Researcher: The target is a bacterial DUF1428 domain-containing protein: MAKYVDGFVLVVPNDKTEEYKKMAELGRDTWMKHGALEYYETRGDDLVPQDMGGVSARSFTEMAGATAEDNVWFSFIFFQSKEHRDAVNAKVMEEMNQQMAEQEGMPMPFDMKKMAYGGFQVEVDG

The starting nanobody, numbered sequentially along its chain, is: DVQLVESGGGLVQAGGSLRLSCAASGFTDSIFMIYWGRQAPGKGREWVSGIIIFNGLKAYASSVKGRFTISRDNAKNTLYLQMNNLKPEDTALYYCARLAIDEDNRLITYWGQGTQVTVSS

The predicted pose of the binder on its target:
Amino acid sequence: MAKYVDGFVLVVPNDKTEEYKKMAELGRDTWMKHGALEYYETRGDDLVPQDMGGVSARSFTEMAGATAEDNVWFSFIFFQSKEHRDAVNAKVMEEMNQQMAEQEGMPMPFDMKKMAYGGFQVEVDG
Amino acid sequence: DVQLVESGGGLVQAGGSLRLSCAASGFTDSIFMIYWGRQAPGKGREWVSGIIIFNGLKAYASSVKGRFTISRDNAKNTLYLQMNNLKPEDTALYYCARLAIDEDNRLITYWGQGTQVTVSS
Repeated sequence: MAKYVDGFVLVVPNDKTEEYKKMAELGRDTWMKHGALEYYETRGDDLVPQDMGGVSARSFTEMAGATAEDNVWFSFIFFQSKEHRDAVNAKVMEEMNQQMAEQEGMPMPFDMKKMAYGGFQVEVDG
Repeated sequence: DVQLVESGGGLVQAGGSLRLSCAASGFTDSIFMIYWGRQAPGKGREWVSGIIIFNGLKAYASSVKGRFTISRDNAKNTLYLQMNNLKPEDTALYYCARLAIDEDNRLITYWGQGTQVTVSS
């Protein structure tokens, strides 16, 4: 069975961690309700690349544009296929938008301009 | 100035069709989603159909799925709603909306003033 993944890289201010977690829990409940296979919200912990003799990888912190005042979250949602992902996301969009249309003006606990989002086809699994 | 202007509403018999248009202008914020909503007299706003901008995903409320079709024309900055097999319960003020993120990182919804759709039995 082919798997498909939506991936997110988010920059969350350190003092908004608990607020973001609450949003993430609501997101988890909504995606899982509508058929996502798995849902993960992961907070950066060990993001400083090792210095390997003057050659080092780019850090997630640098790639995301995070500062000392915030952290990087690497979050992902698993689906059976791209078609399954599209169907689940449509139902999630309907449910969340109906709720949020009446609660405008709420600040986001992460910087939307720094968010990266995309879909990934699983090519190798284990 | 941000403007959303709807047109295409009117009186129609049950089973009939209408096509709504929404012309947008003046937007500088990052737009997350564009959509149609409706409000029947004495009721809250109901989301009808939308398009997520960054991936083009279209979604429909269960009450209209299979009968309504959302589309857009980016060159004209116009959102459309084709409504087929209309029912009296579809009677409402139909408005277009844009869900955006402002410079203070807040979700802001911009609303049109709406166009009335009345479906007679």

Modeller: All structures and effects on binding here are a prediction model's presumably reasonable guesses, not measurements.

Researcher: What does Ile52→Val + Leu107→Ile do in the nanobody?

Modeller: Predicted binding is about unchanged, so the starting design remains the current lead. In CDR2, the smaller valine still touches target Met93. In CDR3, Ile107 keeps leucine's contacts and adds a backbone hydrogen bond to target Met106, while binder Met33 and Ser62 lose contacts with target Asn97 and Glu94, respectively.

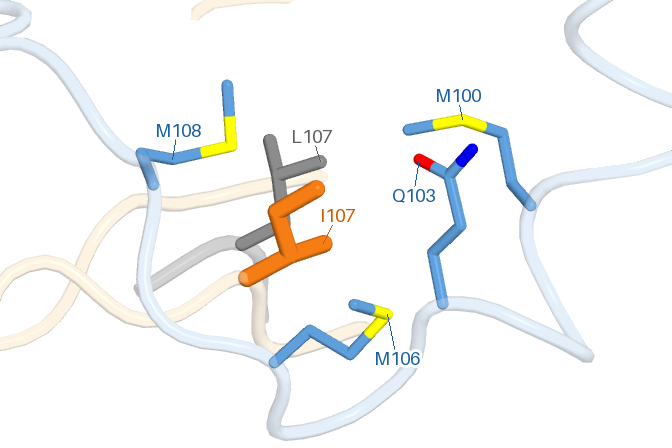
Leu107→Ile, with the old side chain gray, the new one orange, and target Met100, Gln103, Met106 and Met108 blue. Only one of the repeated predictions is pictured each time, with dashes for its possible hydrogen bonds; a bond that most other predictions lack is treated as absent in the text.

Researcher: And Leu107→Ile alone?

Modeller: The calculation is again indifferent, and leucine stays. Isoleucine loses contact with target Met100 but keeps Met108 and the backbone hydrogen bond to Gly105, which either residue can supply.

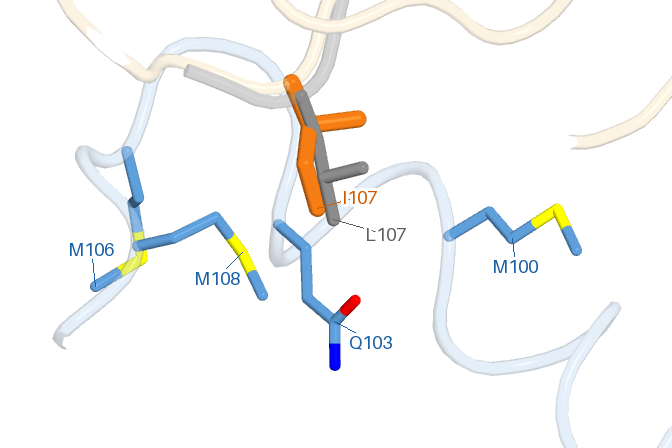
Leu107→Ile beside target Met100, Gln103, Met106 and Met108.

Researcher: What about Ile52→Met?

Modeller: It is predicted to boost binding and becomes the current lead. Position 52 still rests against target Met93, and flexible, unbranched methionine may fit there more comfortably. Elsewhere, binder Tyr35 reaches target Asn97 and binder Ile101 reaches target Met108, although some hydrogen bonding is lost.

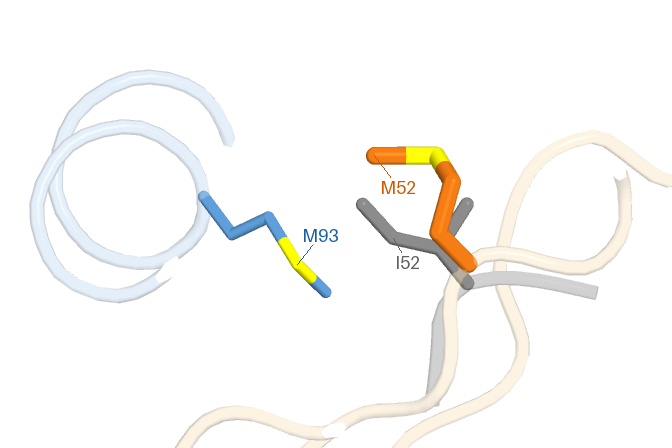
Ile52→Met next to target Met93.

Researcher: How does Phe54→Ile in CDR2 fare?

Modeller: It is expected to make little difference, so the current lead keeps phenylalanine. Both side chains lie against target Tyr117, suggesting that this contact does not require an aromatic ring.

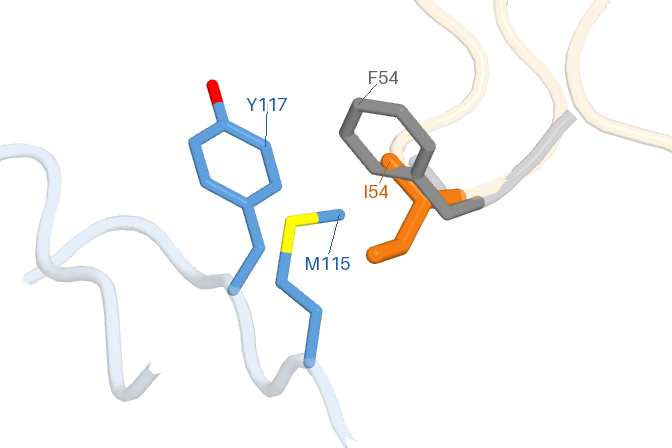
Phe54→Ile with target Met115 and Tyr117.

Researcher: And Leu57→Ile, in the same loop?

Modeller: This mutant is a better predicted binder and takes over as the current lead. Leucine touches Asp86, Asn89 and Met93 on a target helix, and isoleucine extends that to Arg85 and Ala90. Branching nearer the backbone may suit the helix surface. Binder Met52 also gains contact with target Met96.

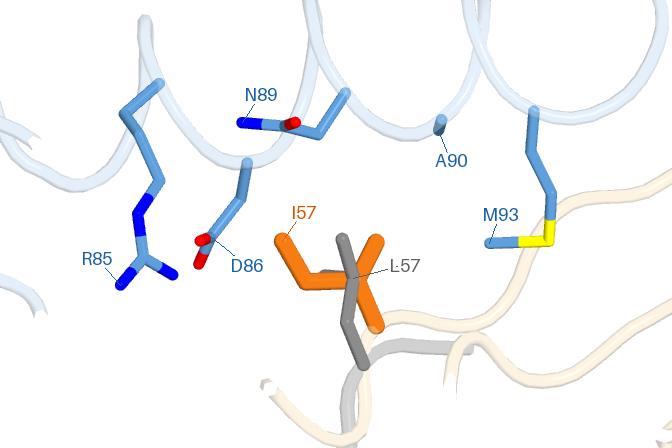
Leu57→Ile alongside target Arg85, Asp86, Asn89, Ala90 and Met93.

Researcher: What happens with Met52→Tyr?

Modeller: It is predicted to bind much more weakly. Tyrosine retains target Met93 but loses Met96. Nearby, binder Phe54 parts from target Met112 and Met115, and binder Asn55 loses its hydrogen bond to target Tyr117. The rigid ring probably disturbs how CDR2 sits.

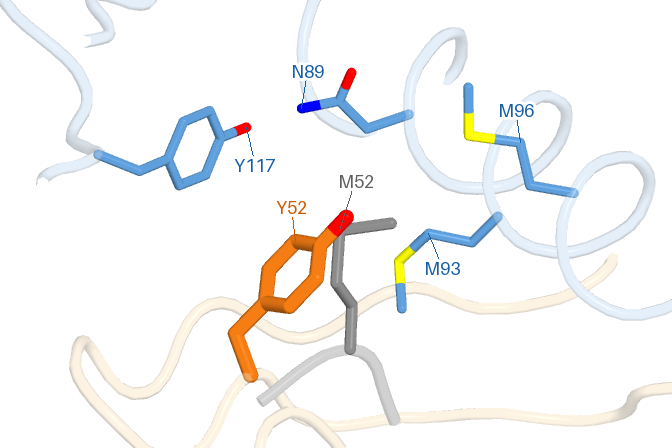
Met52→Tyr among target Asn89, Met93, Met96 and Tyr117.

Researcher: What does Asn105→Ser do in CDR3?

Modeller: The calculation disfavors it. Asparagine's side chain hydrogen-bonds to the backbone of target Met108 and Phe110. Serine keeps only the backbone-to-backbone bond with Met108, presumably because it is too short to replace the amide.

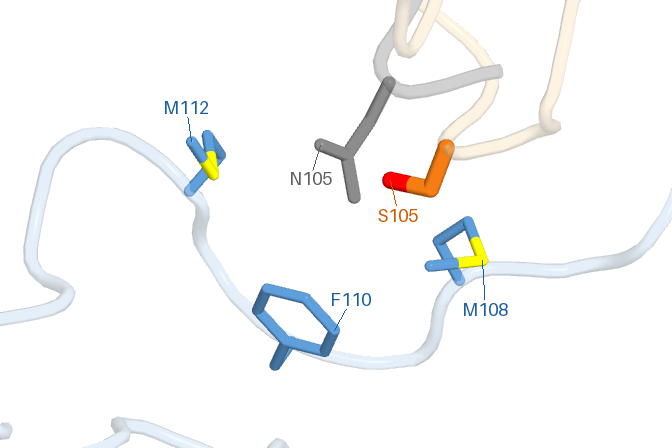
Asn105→Ser near target Met108, Phe110 and Met112.

Researcher: How about Tyr35→Leu + Arg106→Met?

Modeller: Together they are expected to hurt binding. In CDR1, Leu35 touches target Met100 but gives up tyrosine's hydrogen bond and packing with Asn97. In CDR3, the new methionine still lies along target Gly105, Met106 and Pro107, without arginine's hydrogen bond to the Gly105 backbone. Either polar loss could matter, and this mutant cannot separate them.

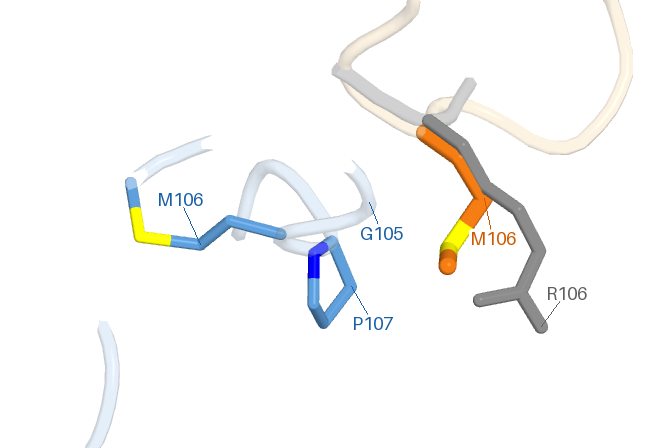
Arg106→Met beside target Gly105, Met106 and Pro107.

Researcher: And Ala59→Gln + Thr109→Ser?

Modeller: That pair is predicted to diminish binding sharply. The nanobody shifts on the target, with Gln59 in CDR2 losing target Ala90 and binder Met52 losing target Met93 and Met96. In CDR3, Ser109 keeps the backbone hydrogen bond to target Glu104 but lacks threonine's side-chain bond. Glutamine may be too large for alanine's place against the helix, though neither substitution is isolated.

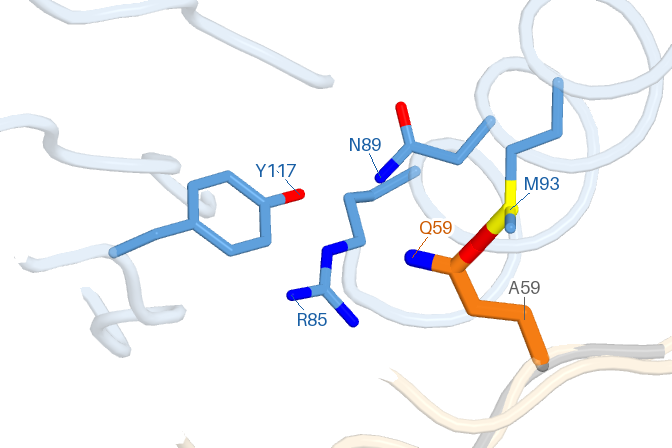
Ala59→Gln, with the old binder overlaid on the new pose, near target Arg85, Asn89, Met93 and Tyr117.

Researcher: What comes of Asn55→His in CDR2?

Modeller: It gives a poorer predicted binder. Histidine stays against target Tyr117 but does not reproduce asparagine's hydrogen bond to it. Its ring can form such bonds, so the difficulty is probably geometric.

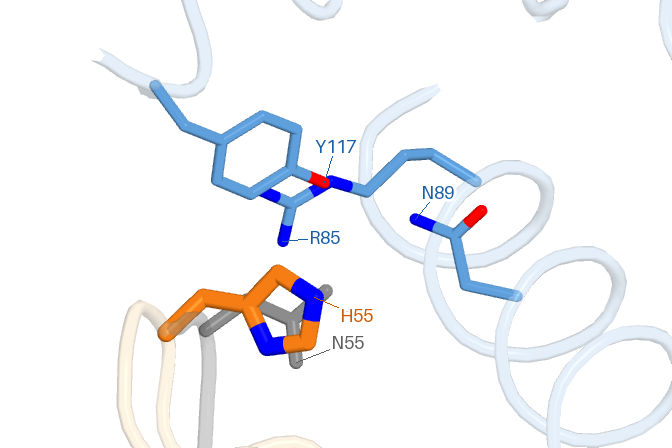
Asn55→His with target Arg85, Asn89 and Tyr117.

Researcher: What does Phe54→Ile do on the current lead, which carries Met52 and Ile57?

Modeller: Here it is favored by the calculation and is carried forward. Isoleucine keeps target Tyr117 while dropping phenylalanine's contacts with Met112 and Met115, so the contacts do not explain the gain. The same substitution is neutral with leucine at binder position 57, suggesting that these CDR2 positions influence each other.

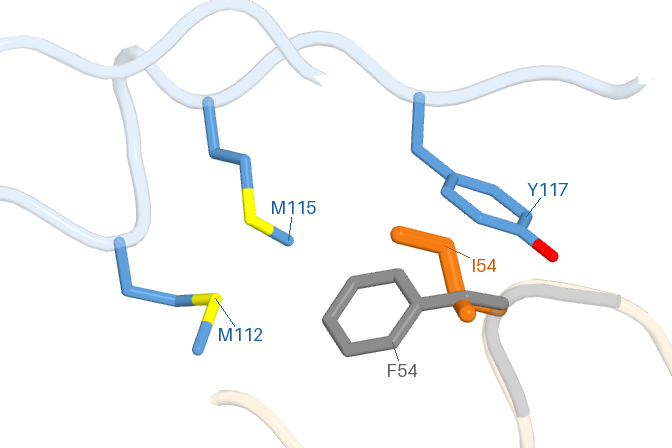
Phe54→Ile beside target Met112, Met115 and Tyr117.

Researcher: And Asn105→Trp + Arg106→His?

Modeller: This mutant is predicted to bind far more weakly. Tryptophan touches target Pro13, Phe110 and Asp111, but asparagine's side-chain hydrogen bonds are gone. Histidine loses arginine's bond to target Gly105 and its contact with Met106. The added bulk apparently cannot make up for those bonds, although each substitution's share is unknown.

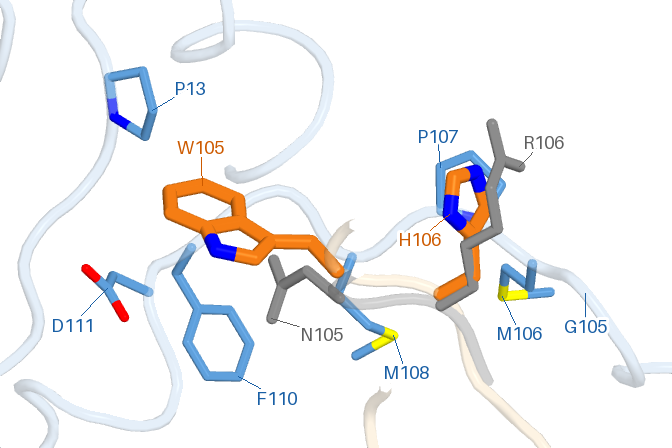
Asn105→Trp + Arg106→His amid target Pro13, Gly105, Met106, Pro107, Met108, Phe110 and Asp111.

Researcher: How does Met33→Ala in CDR1 turn out?

Modeller: It is expected to hurt a great deal. Methionine reaches target Met93 and Asn97, whereas alanine makes no lasting contact. Binder Met52, Ile101 and Leu107 also lose contacts, so the long side chain may support packing across the interface.

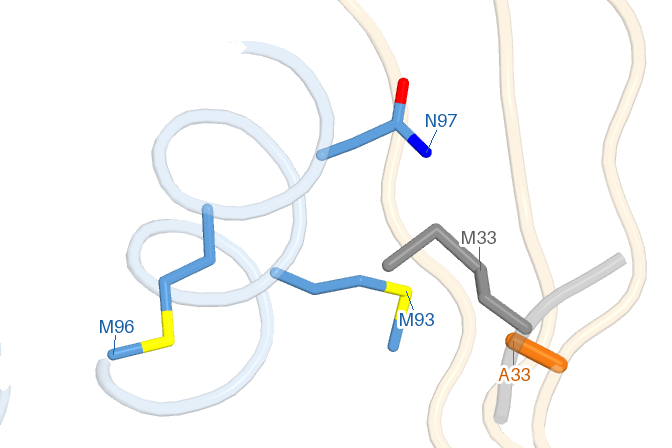
Met33→Ala facing target Met93, Met96 and Asn97.

Researcher: What about Asn55→Val?

Modeller: The calculation strongly disfavors it. Valine touches target Tyr117, but its side chain has no polar group to hydrogen-bond with it. Binder Ile57 also loses target Asp86 and Ala90.

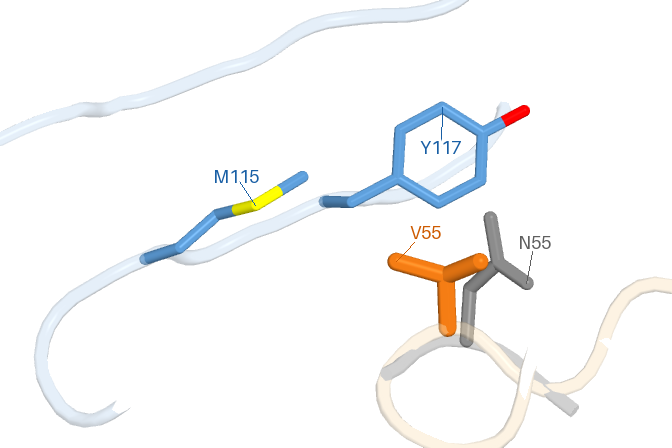
Asn55→Val, with the old binder overlaid on the new pose, beside target Met115 and Tyr117.

Researcher: And Asn105→Ser, now with Ile54 in the binder?

Modeller: This time it is predicted to diminish binding greatly. The side-chain hydrogen bonds to target Met108 and Phe110 disappear again, supporting the inference that the amide matters. The contacts do not clearly explain why the penalty is larger here.

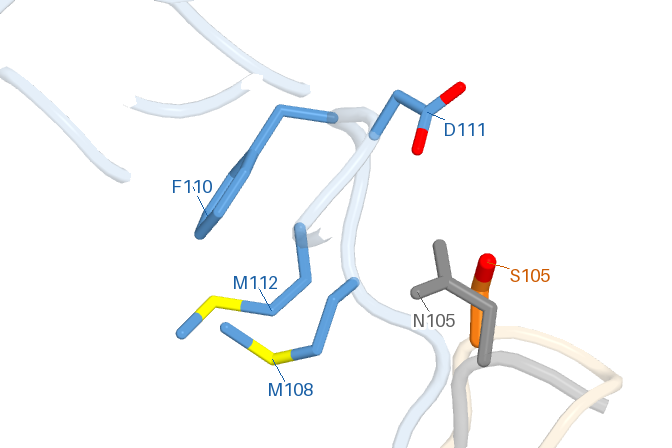
Asn105→Ser with target Met108, Phe110, Asp111 and Met112.

Researcher: What does Ser30→Ile + Phe32→Ile do in CDR1?

Modeller: The mutant is predicted to bind more tightly and becomes the current lead. Ser30 has no consistent partner, whereas Ile30 meets target Met112. Ile32 keeps that same methionine but gives up phenylalanine's contacts with target Met100 and Met108. Nonpolar cover around Met112 may outweigh those losses, but the credit belongs to the pair.

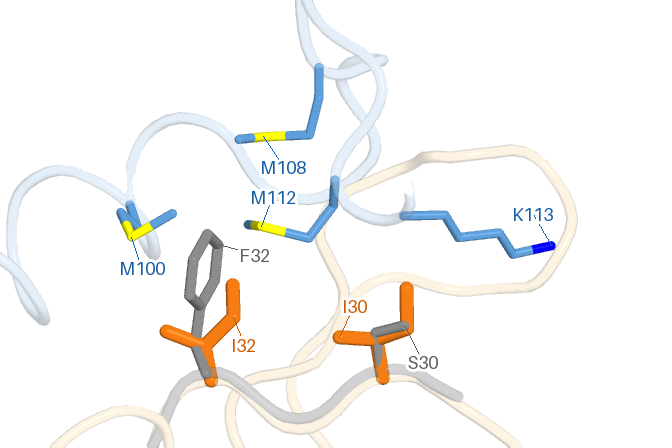
Ser30→Ile + Phe32→Ile near target Met100, Met108, Met112 and Lys113.

Researcher: And Asn55→Phe?

Modeller: It makes a much poorer predicted binder. Phenylalanine contacts target Asp6 and Phe8, abandoning both the packing and the hydrogen bond with Tyr117. Histidine and valine also lose that bond, making it the likeliest common cause.

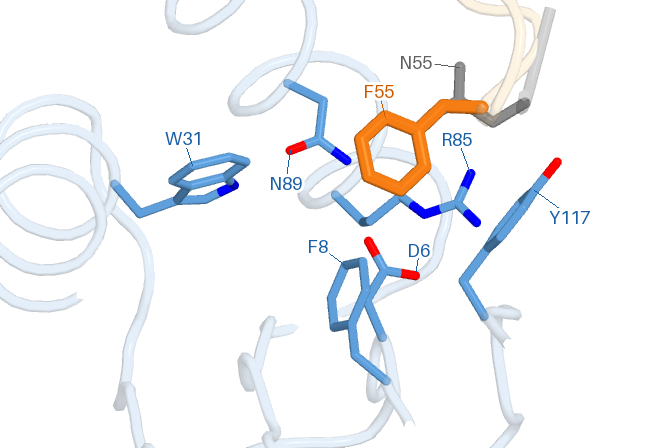
Asn55→Phe among target Asp6, Phe8, Trp31, Arg85, Asn89 and Tyr117.

Researcher: Which design ranks highest overall?

Modeller: The one carrying Ser30→Ile + Phe32→Ile + Ile52→Met + Phe54→Ile + Leu57→Ile. It is a far better predicted binder than the start, and its interface is modelled with confidence.

Its sequence is: DVQLVESGGGLVQAGGSLRLSCAASGFTDIIIMIYWGRQAPGKGREWVSGIMIINGIKAYASSVKGRFTISRDNAKNTLYLQMNNLKPEDTALYYCARLAIDEDNRLITYWGQGTQVTVSS

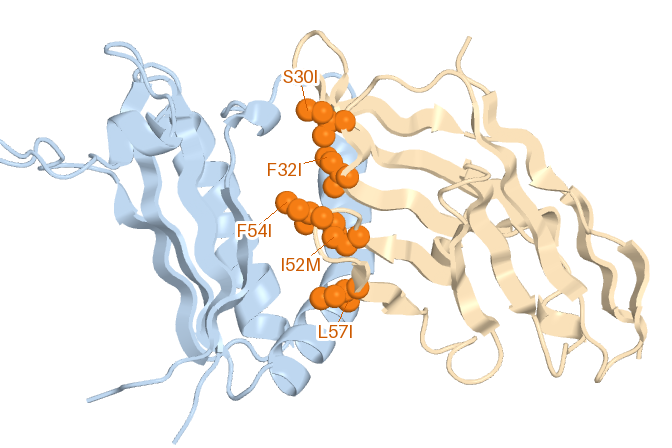
The whole final complex, with the target pale blue, the binder pale orange and side chains that differ from the start as orange spheres.

Researcher: What does this target want from a binder?

Modeller: The predictions favor nonpolar side chains against its methionine-rich surface, together with well-placed hydrogen bonds. Binder Met33, Tyr35, framework Trp47, Met52, Ile57 and Ala59 cover the target helix around Met93. The preferences there are long, flexible methionines at 33 and 52, isoleucine at 57 and possibly a small residue at 59. Isoleucines at binder positions 30 and 32 are favored as a pair against target Met112, and isoleucine at 54 is favored beside target Tyr117 once the binder has Ile57.

Among polar contacts, the calculation favors binder Asn55 for target Tyr117 and binder Asn105 for the backbone of target Met108 and Phe110. Binder Arg106, Leu107 and Thr109 also hydrogen-bond to that loop, and 107 accepts isoleucine about equally well. The evidence for keeping binder Tyr35, Ala59, Arg106 and Thr109 comes only from paired substitutions.

The predictions argue against shortening binder Met33 to alanine, placing a bulky ring at 52, or replacing either asparagine with a side chain that cannot reproduce its hydrogen bonds.